# Reshaping an antibody interface against a bacterial head-tail adaptor protein

The target is a head-tail adaptor protein from bacteria: MYYLRPGNLYKDFVIEPLMAEKSTTGRAATKYDTESRQLLRGVLSDASPEVIERFSQNAHPVTHQIVQRGKPKAKDGDRLILENRAYYVEGVDPLGNLGLYTLYYVQQREDTHNGN

The starting binder is an antibody Fv: VH: QVQLQQSGAELVRAGSSVKMSCKASGYILSNHKLNWVKQRPGQGLEWIGYILASYDLVSYNEKFKGKTTLTVDRSSSTAYMQLRSLTSEDAAVYFCARMPSGYLSEEEIELLSWGQGTTLTVSS VL: DIQMTQTTSSLSASLGDRVTISCRASQDPMREVNWYQQKPDGTVKLLIYYASKLQSGVPSRFSGSGSGTDYSLTISNLEHEDIATYFCQQEDENSATFGGGTKLEIK

Folding the sequences together gives this model.
């Protein structure tokens, strides 16, 4: 169960959609769309123990959760930028598919993310 | 103290374009949205769009897509709004403004302000 | 987009009165509602943000409240300087929408 924080914790993340690229080595060809960016307003929190365990078998473990109002604005593989931090979307949960809230399971990475 | 200083009143012929400016003093236009708002005589406020200079990211009210172009010159801390294909419906006062957006730190609260407005008159 | 409706376009009250200006959203804006004052000379300033938080420098006789789709601005102990038009405004990360405004006059 994720926990809620006071409403003054909302942040606006820049959505950089994952672009499809051909690659012989995988990560070297990863590219993100910087031309059609929109914002995503969400509440960032540390991932709960249950979430960390659920994603423990992934190649990229989850570090944080982001809760957004409404239907999903981002998808698996997108990255969400806040200041100098990048949060890579590892899972999207539309929370009962009612269009009220969306939960993102994300991994924080520290610097510029062109292949590193 | 942040101030938004807008360019002076404009009288422009229908069918042409106009470009007005909004200069921030005492602050760098970077990580905060700069909004543009229209007000026709005797009417309410209508949001046009914003620019977020650090990402060169613009969001428009759908009504103003194609009419309006928002840009920024970061070196001079000046934002611009261009209106094209002017008609009498474009005659209005135009404001630039920093408005609340998401979480506000104490420093960010100090940055919220409105420009004095630029009056646009359109002649036929 | 969320529509913001101020059904009262003008309001007249006496000095010292308490008035409430209402604003209704077409969908729940999750308290991301702000209030602005526009003086007769055209100048605009923020009064209230996030439904109920008072902006720095705004007198405490101004207050905001609301939840769900219904929001209000309350002005206590009206003064001459409160002659203005008051706008509610919803914002989200990619857009903003103003209410139609409520013009306040003091008898």
């Amino acid at each position: 169960m994720y926990y809620l924080r006071p409403g003054n914790l909302y942040k606006d993340f820049v959505i950089e959609p994952l672009m499809a690229e051909k690659s012989t080595t995988g990560r070297a060809a990863t590219k993100y769309d910087t031309e059609s960016r929109q914002l995503l307003r969400g509440v960032l929190s540390d991932a709960s123990p249950e979430v960390i365990e659920r994603f423990s078998q992934n190649a990229h473990p989850v570090t944080h959760q982001i809760v957004q109002r409404g239907k999903p604005k981002a998808k698996d593989g997108d990255r969400l930028i806040l200041e100098n931090r990048a949060y890579y979307v590892e899972g999207v949960d539309p929370l009962g598919n009612l269009g009220l809230y969306t939960l993102y399971y994300v991994q924080q990475r520290e610097d510029t993310h062109n292949g590193n | 103290q942040v101030q938004l200083q807008q360019s002076g009143a404009e009288l422009v012929r229908a069918g042409s374009s106009v470009k007005m400016s909004c200069k921030a003093s005492g602050y760098i236009l970077s990580n905060h949205k700069l909004n543009w708002v229209k007000q026709r005589p005797g009417q309410g406020l209508e949001w046009i769009g914003y620019i977020l200079a650090s990402y060169d990211l613009v969001s428009y009210n759908e009504k103003f897509k194609g009419k309006t172009t928002l840009t920024v010159d970061r070196s001079s801390s000046t934002a611009y709004m261009q209106l094209r294909s002017l008609t009498s419906e474009d005659a209005a006062v135009y404001f630039c403004a920093r408005m609340p957006s998401g979480y506000l730190s104490e420093e960010e609260i100090e940055l919220l302000s409105w420009g004095q407005g630029t009056t646009l008159t359109v002649s036929s | 987009d969320i529509q913001m409706t101020q059904t009262t376009s003008s309001l007249s009250a006496s000095l010292g009165d308490r008035v409430t200006i209402s604003c209704r959203a077409s969908q729940d804006p999750m308290r991301e509602v702000n209030w602005y004052q526009q003086k007769p000379d055209g100048t605009v300033k923020l009064l209230i943000y996030y439904a109920s938080k008072l902006q720095s420098g705004v007198p405490s006789r101004f207050s905001g409240s609301g939840s769900g789709t219904d929001y209000s601005l309350t002005i206590s102990n009206l003064e001459h300087e409160d002659i203005a038009t008051y706008f509610c405004q919803q914002e989200d990360e990619n857009s903003a929408t103003f209410g139609g405004g409520t013009k306040l006059e003091i008898k």

Numbering runs sequentially along each chain, not by an antibody scheme. Binder residues are marked heavy-chain or light-chain, and unmarked residues belong to the target.

The site combines hydrophobic V14 and L39, aromatic Y10, acidic D12, and basic R37, R41, R69 and K73. At the start, CDR-H2 covers V14, R37 and L39, CDR-H3 lies beside Y10 and D12, and the light chain faces R41, R69 and K73. All structures and changes in binding here are computed, not measured.

## CDR-H3, CDR-H2 and the light-chain loops

The first variant pairs heavy-chain G102P in CDR-H3 with light-chain M30D in CDR-L1. The glycine only grazes Y10 and R41, and the methionine rests against R69. For this variant, we'd expect binding to be stronger than the starting design's, and both replacements are kept.

The proline sits against Y10 and R41, while the aspartate stays beside R69. Proline may stiffen the loop as it fills space, and a negative charge suits a neighbouring arginine, but the two effects cannot be separated.

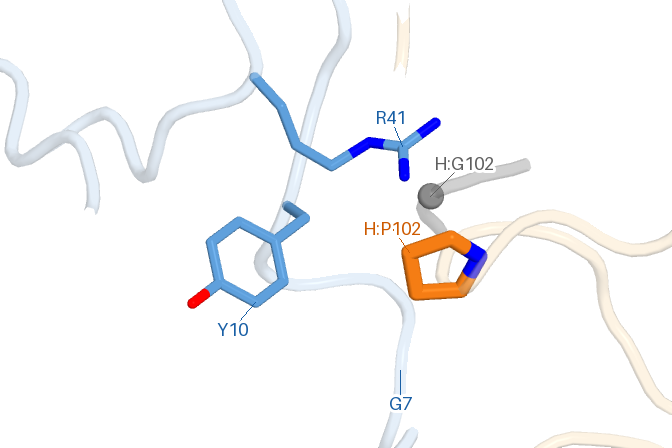
Heavy-chain G102P beside G7, Y10 and R41, with the old side chain gray, the new one orange and target residues blue. Only one of the repeated predictions is pictured each time, with dashes for its possible hydrogen bonds; the text goes by what most predictions agree on, which may be fewer bonds.

Next come heavy-chain Y55W in CDR-H2 and light-chain E93Q in CDR-L3. The tyrosine touches V14 and E83 and hydrogen-bonds to R37 and the E83 backbone. The glutamate lies along L39 to R41, hydrogen-bonds to the R41 backbone and forms a salt bridge with K73. If these replacements were made, binding would probably be severely compromised, so neither is kept.

The tryptophan reaches I81 but gives up E83, and the glutamine loses both polar interactions. Removing the charge opposite K73 is a plausible cost, though the larger ring may contribute.

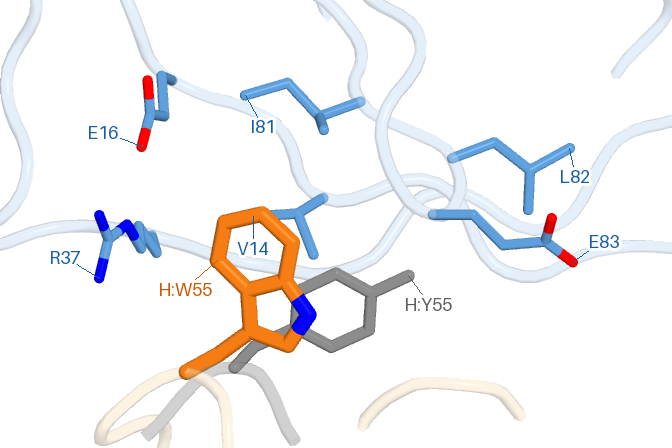
Heavy-chain Y55W with V14, R37, I81 and E83.

Light-chain P29F replaces a CDR-L1 proline that only brushes R69. When it is introduced into the best design so far, predicted binding is essentially unchanged, and the proline stays.

The phenylalanine leans on R69, and light-chain E32 gains a salt bridge there, but light-chain D28 and D30 lose their hold on that arginine. The loop seems to trade contacts of similar value.

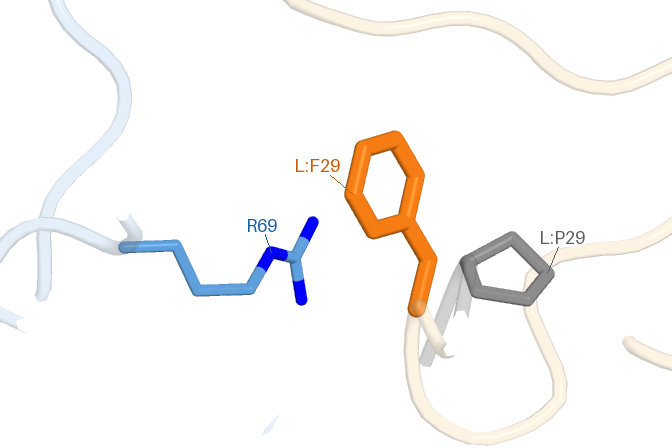
Light-chain P29F beside R69, with the earlier binder superimposed on the new pose.

## Along R37 to R41

Heavy-chain L57F in CDR-H2 comes with light-chain E91D in CDR-L3. The leucine contacts V14 and R37, and the glutamate forms a salt bridge with R41. This variant's computed binding is far weaker than that of the best design so far, and it is set aside.

The phenylalanine lies along R37, Q38 and L39, away from V14. The aspartate still pairs with R41, but heavy-chain K33 loses its salt bridge to D12. A bulkier ring or a shorter acid might shift how the antibody sits.

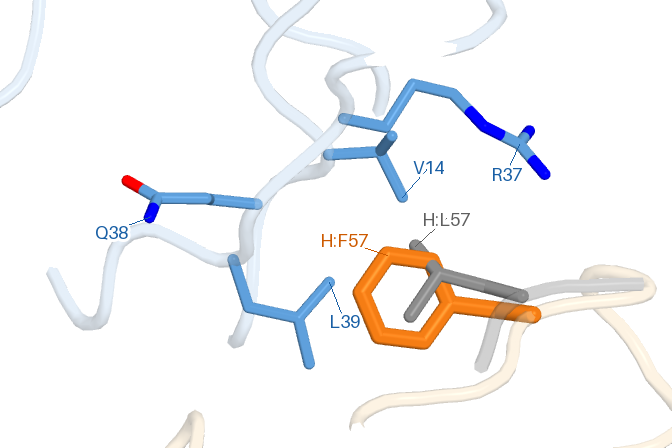
Heavy-chain L57F with V14, R37, Q38 and L39.

Heavy-chain D56Q alters a CDR-H2 residue whose backbone hydrogen-bonds to R37. We'd expect binding on par with the best design so far, which stays as it is. The glutamine makes the same bond, so the side chain probably matters little.

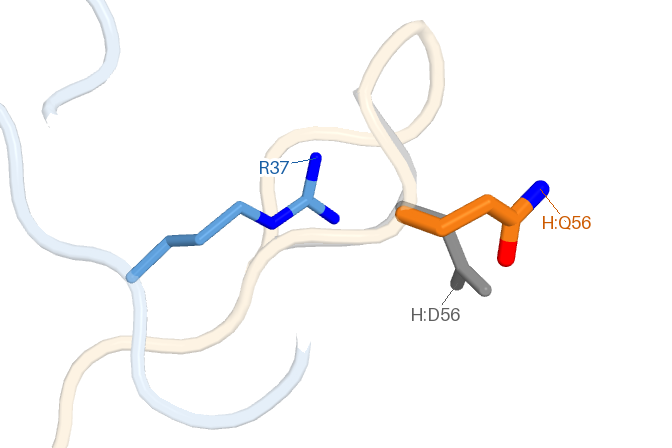
Heavy-chain D56Q beside R37.

Light-chain E91L puts a hydrophobic residue in place of the glutamate paired with R41. If it were made, binding would probably be compromised, so the glutamate remains. The leucine finds no lasting contact with the target. Because this replacement comes alone, it gives good reason to think the salt bridge contributes.

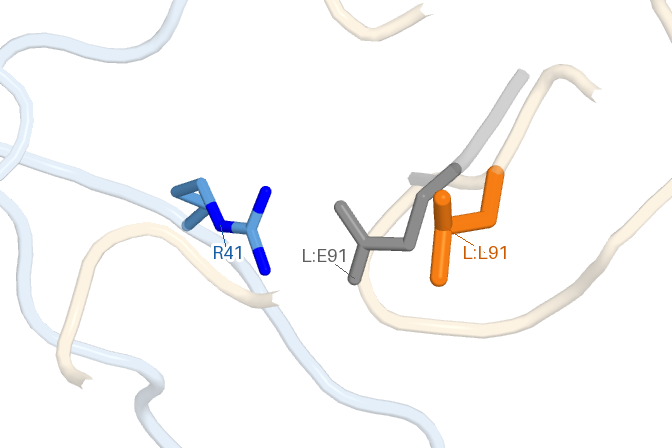
Light-chain E91L beside R41.

## The heavy-chain loops near D12 and V14

The next variant combines heavy-chain Y50V, heavy-chain Y103K and light-chain P29Q. Heavy-chain Y50 in CDR-H2 skims L39, as the proline does R69. Heavy-chain Y103 in CDR-H3 touches and hydrogen-bonds to D12, and shares a backbone hydrogen bond with G7. When these replacements are introduced, predicted binding is weakened, and none is kept.

The lysine lies against Y10 and D12 without forming a salt bridge, while the valine and glutamine make no stable contact. A positive charge may be unwelcome near K11 and R41, but any of the replacements could be responsible.

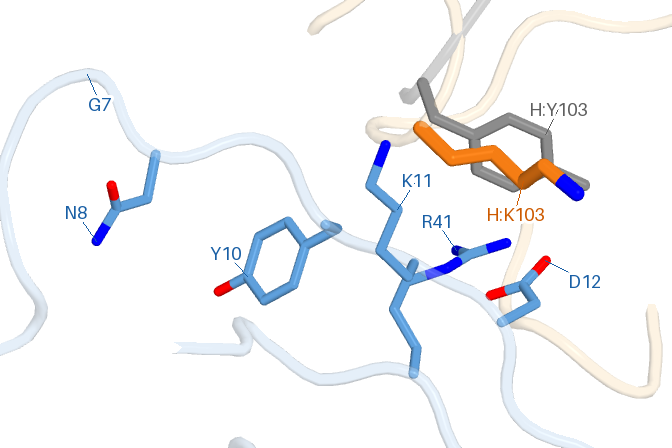
Heavy-chain Y103K with G7, Y10, K11, D12 and R41.

Heavy-chain L57E and heavy-chain S105E add acids to CDR-H2 and CDR-H3. The leucine rests on V14 and R37, and the serine scarcely reaches R5. Here, modelled binding is far weaker than that of the best design so far, and both are dropped.

The variant cannot be placed reliably on the target, so contacts offer no explanation. One possibility is that a charge is poorly tolerated against hydrophobic V14.

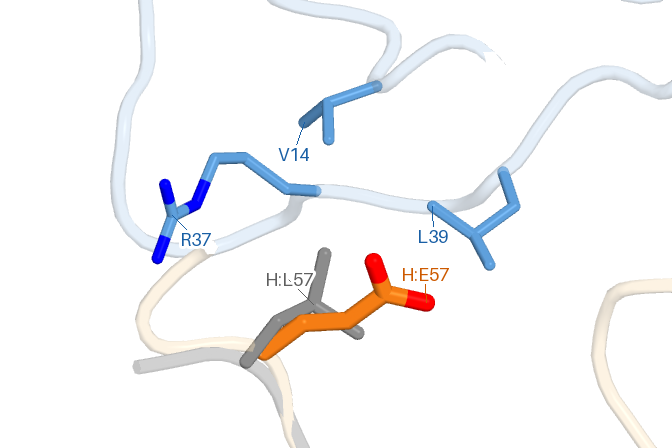
Heavy-chain L57E with V14, R37 and L39, the variant superimposed on the earlier design's pose.

Heavy-chain Y103N changes only the tyrosine that meets G7 and D12. For this variant, we'd expect binding to be stronger than that of the best design so far, and it is carried forward.

The asparagine stays against D12 without the tyrosine's hydrogen bonds, so the contacts do not explain the gain. A small, neutral side chain may simply fit this charged surface more easily.

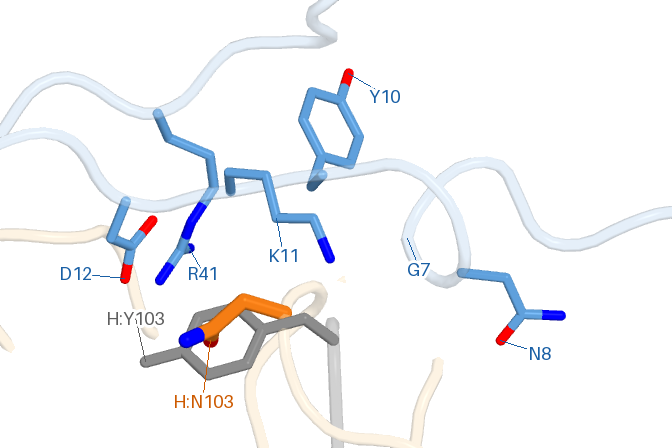
Heavy-chain Y103N with G7, Y10, K11, D12 and R41.

## The target's N-terminal edge and the V14 patch

Light-chain Y50D replaces a CDR-L2 tyrosine that lies against Y3 and R5 and hydrogen-bonds to Y3. If it were made, binding would probably be about the same, and it is not adopted.

The aspartate makes no persistent contact, while light-chain E32 gains a salt bridge with R41. Either this edge contributes little, or the new pairing offsets its loss.

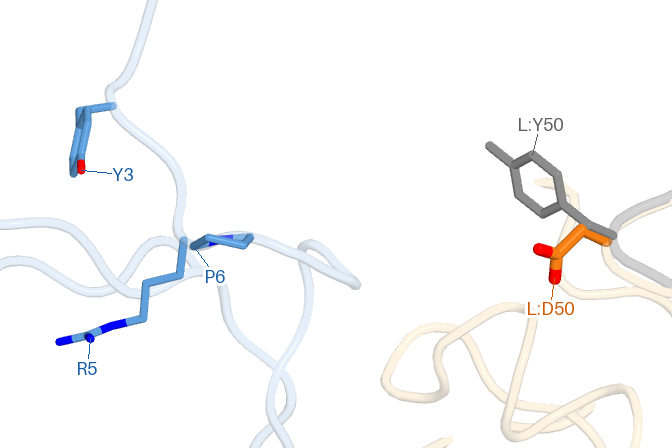
Light-chain Y50D with Y3, R5 and P6.

Heavy-chain Y55M is paired with light-chain Y50W. The heavy-chain tyrosine touches V14 and hydrogen-bonds to R37 and E83, and the light-chain tyrosine meets Y3 and R5. When both replacements are introduced, predicted binding is greatly weakened, so the tyrosines stay.

The methionine keeps V14 and R37 but loses E83, the tryptophan retains only R5, and heavy-chain N103 leaves D12. Since light-chain position 50 tolerates aspartate, suspicion falls on the methionine, although a bulky tryptophan could bring its own problems.

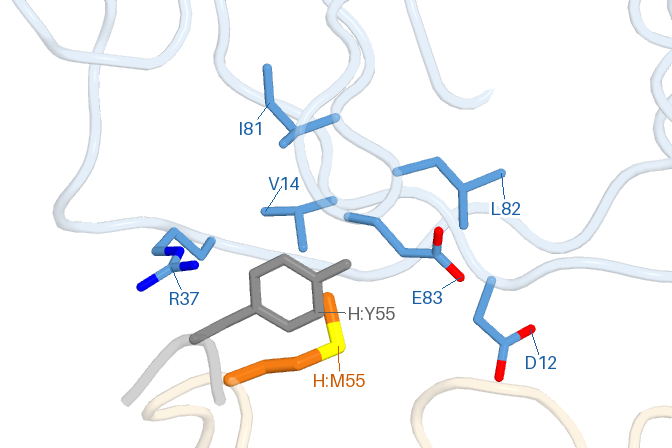
Heavy-chain Y55M with D12, V14, R37, I81 and E83.

## Around L39, R69 and K73

Heavy-chain L57G removes the side chain that meets V14 and R37, while light-chain D30N neutralizes the aspartate against R69. This variant's computed binding is weaker than that of the best design so far, and it is discarded.

The glycine hardly reaches R37. The asparagine still touches R69, but light-chain D28 loses its salt bridge there. Lost hydrophobic contact, weaker charge pairing or both may outweigh the hydrogen bonds that CDR-H3 gains to K11 and D12.

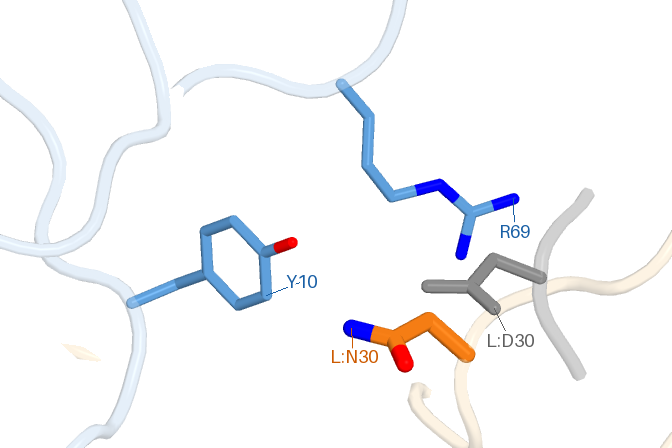
Light-chain D30N with Y10 and R69.

Another variant brings together heavy-chain N31D in CDR-H1, heavy-chain D56N and light-chain N94D in CDR-L3. Heavy-chain N31 has no regular contact, heavy-chain D56 bonds to R37 through its backbone, and light-chain N94 touches L39 and hydrogen-bonds to its backbone. We'd expect binding to be stronger than that of the best design so far, and all three are kept.

Light-chain D94 now forms a salt bridge with K73. Heavy-chain D31 still lacks a steady partner and heavy-chain N56 only grazes R37, while heavy-chain L57 moves from V14 toward Q38 and L39. The salt bridge is an attractive explanation, but no variant isolates it.

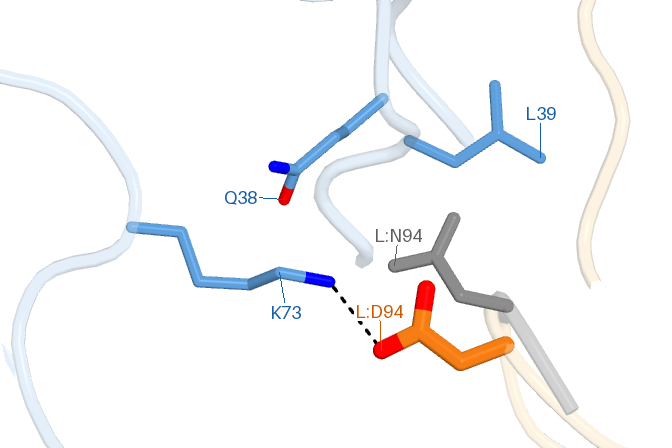
Light-chain N94D with Q38, L39 and K73.

Heavy-chain Y50F removes the hydroxyl from a tyrosine that now rests on L39. If it were made, binding would probably be unaffected, and the tyrosine is retained. The phenylalanine meets L39 too, suggesting that the ring supplies this contact.

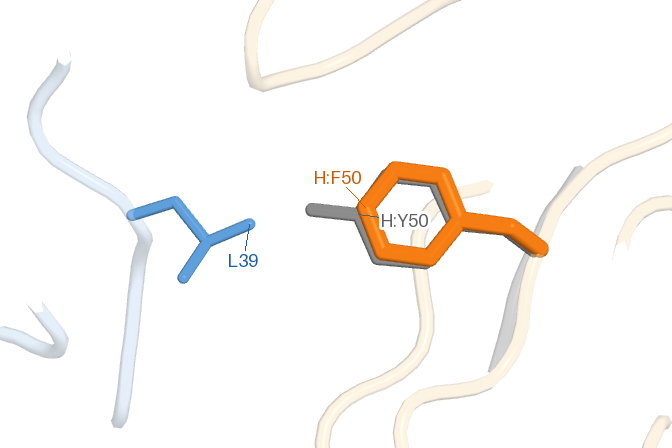
Heavy-chain Y50F beside L39.

## The whole interface

The best design overall carries heavy-chain N31D, D56N, G102P and Y103N, with light-chain M30D and N94D. Its predicted binding is far stronger than the starting design's, and its interface is modelled with confidence.

Its sequence is: VH: QVQLQQSGAELVRAGSSVKMSCKASGYILSDHKLNWVKQRPGQGLEWIGYILASYNLVSYNEKFKGKTTLTVDRSSSTAYMQLRSLTSEDAAVYFCARMPSPNLSEEEIELLSWGQGTTLTVSS VL: DIQMTQTTSSLSASLGDRVTISCRASQDPDREVNWYQQKPDGTVKLLIYYASKLQSGVPSRFSGSGSGTDYSLTISNLEHEDIATYFCQQEDEDSATFGGGTKLEIK

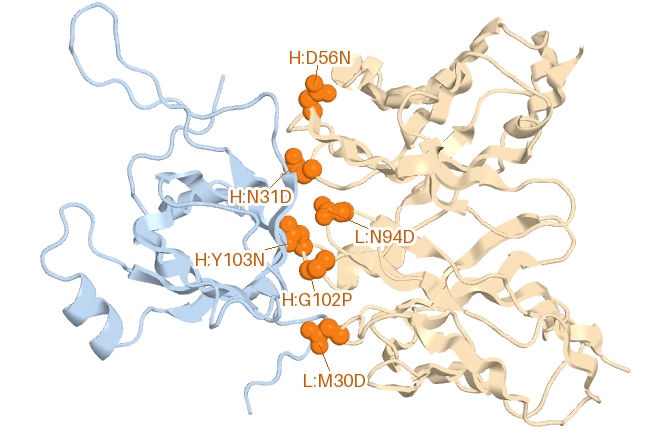
The final complex, with the target pale blue, the binder pale orange and side chains that differ from the start as orange spheres.

The predictions favor an acidic light chain facing the target's basic residues: light-chain D30 at R69, light-chain E32 and E91 at R41, and light-chain E93 and D94 at K73. Of these, only light-chain E91 is tested alone. Near Y10 and D12, they favor compact, neutral heavy-chain P102 and N103, with heavy-chain K33 pairing with D12. Across V14, R37 and L39, they favor heavy-chain Y55 and L57 and an aromatic ring at heavy-chain position 50.

Heavy-chain position 56 and light-chain positions 29 and 50 each tolerate the replacement tried alone there. The predictions argue against neutralizing the light-chain acids, putting lysine at heavy-chain position 103, or replacing heavy-chain Y55 or L57, though most of these warnings rest on combined replacements.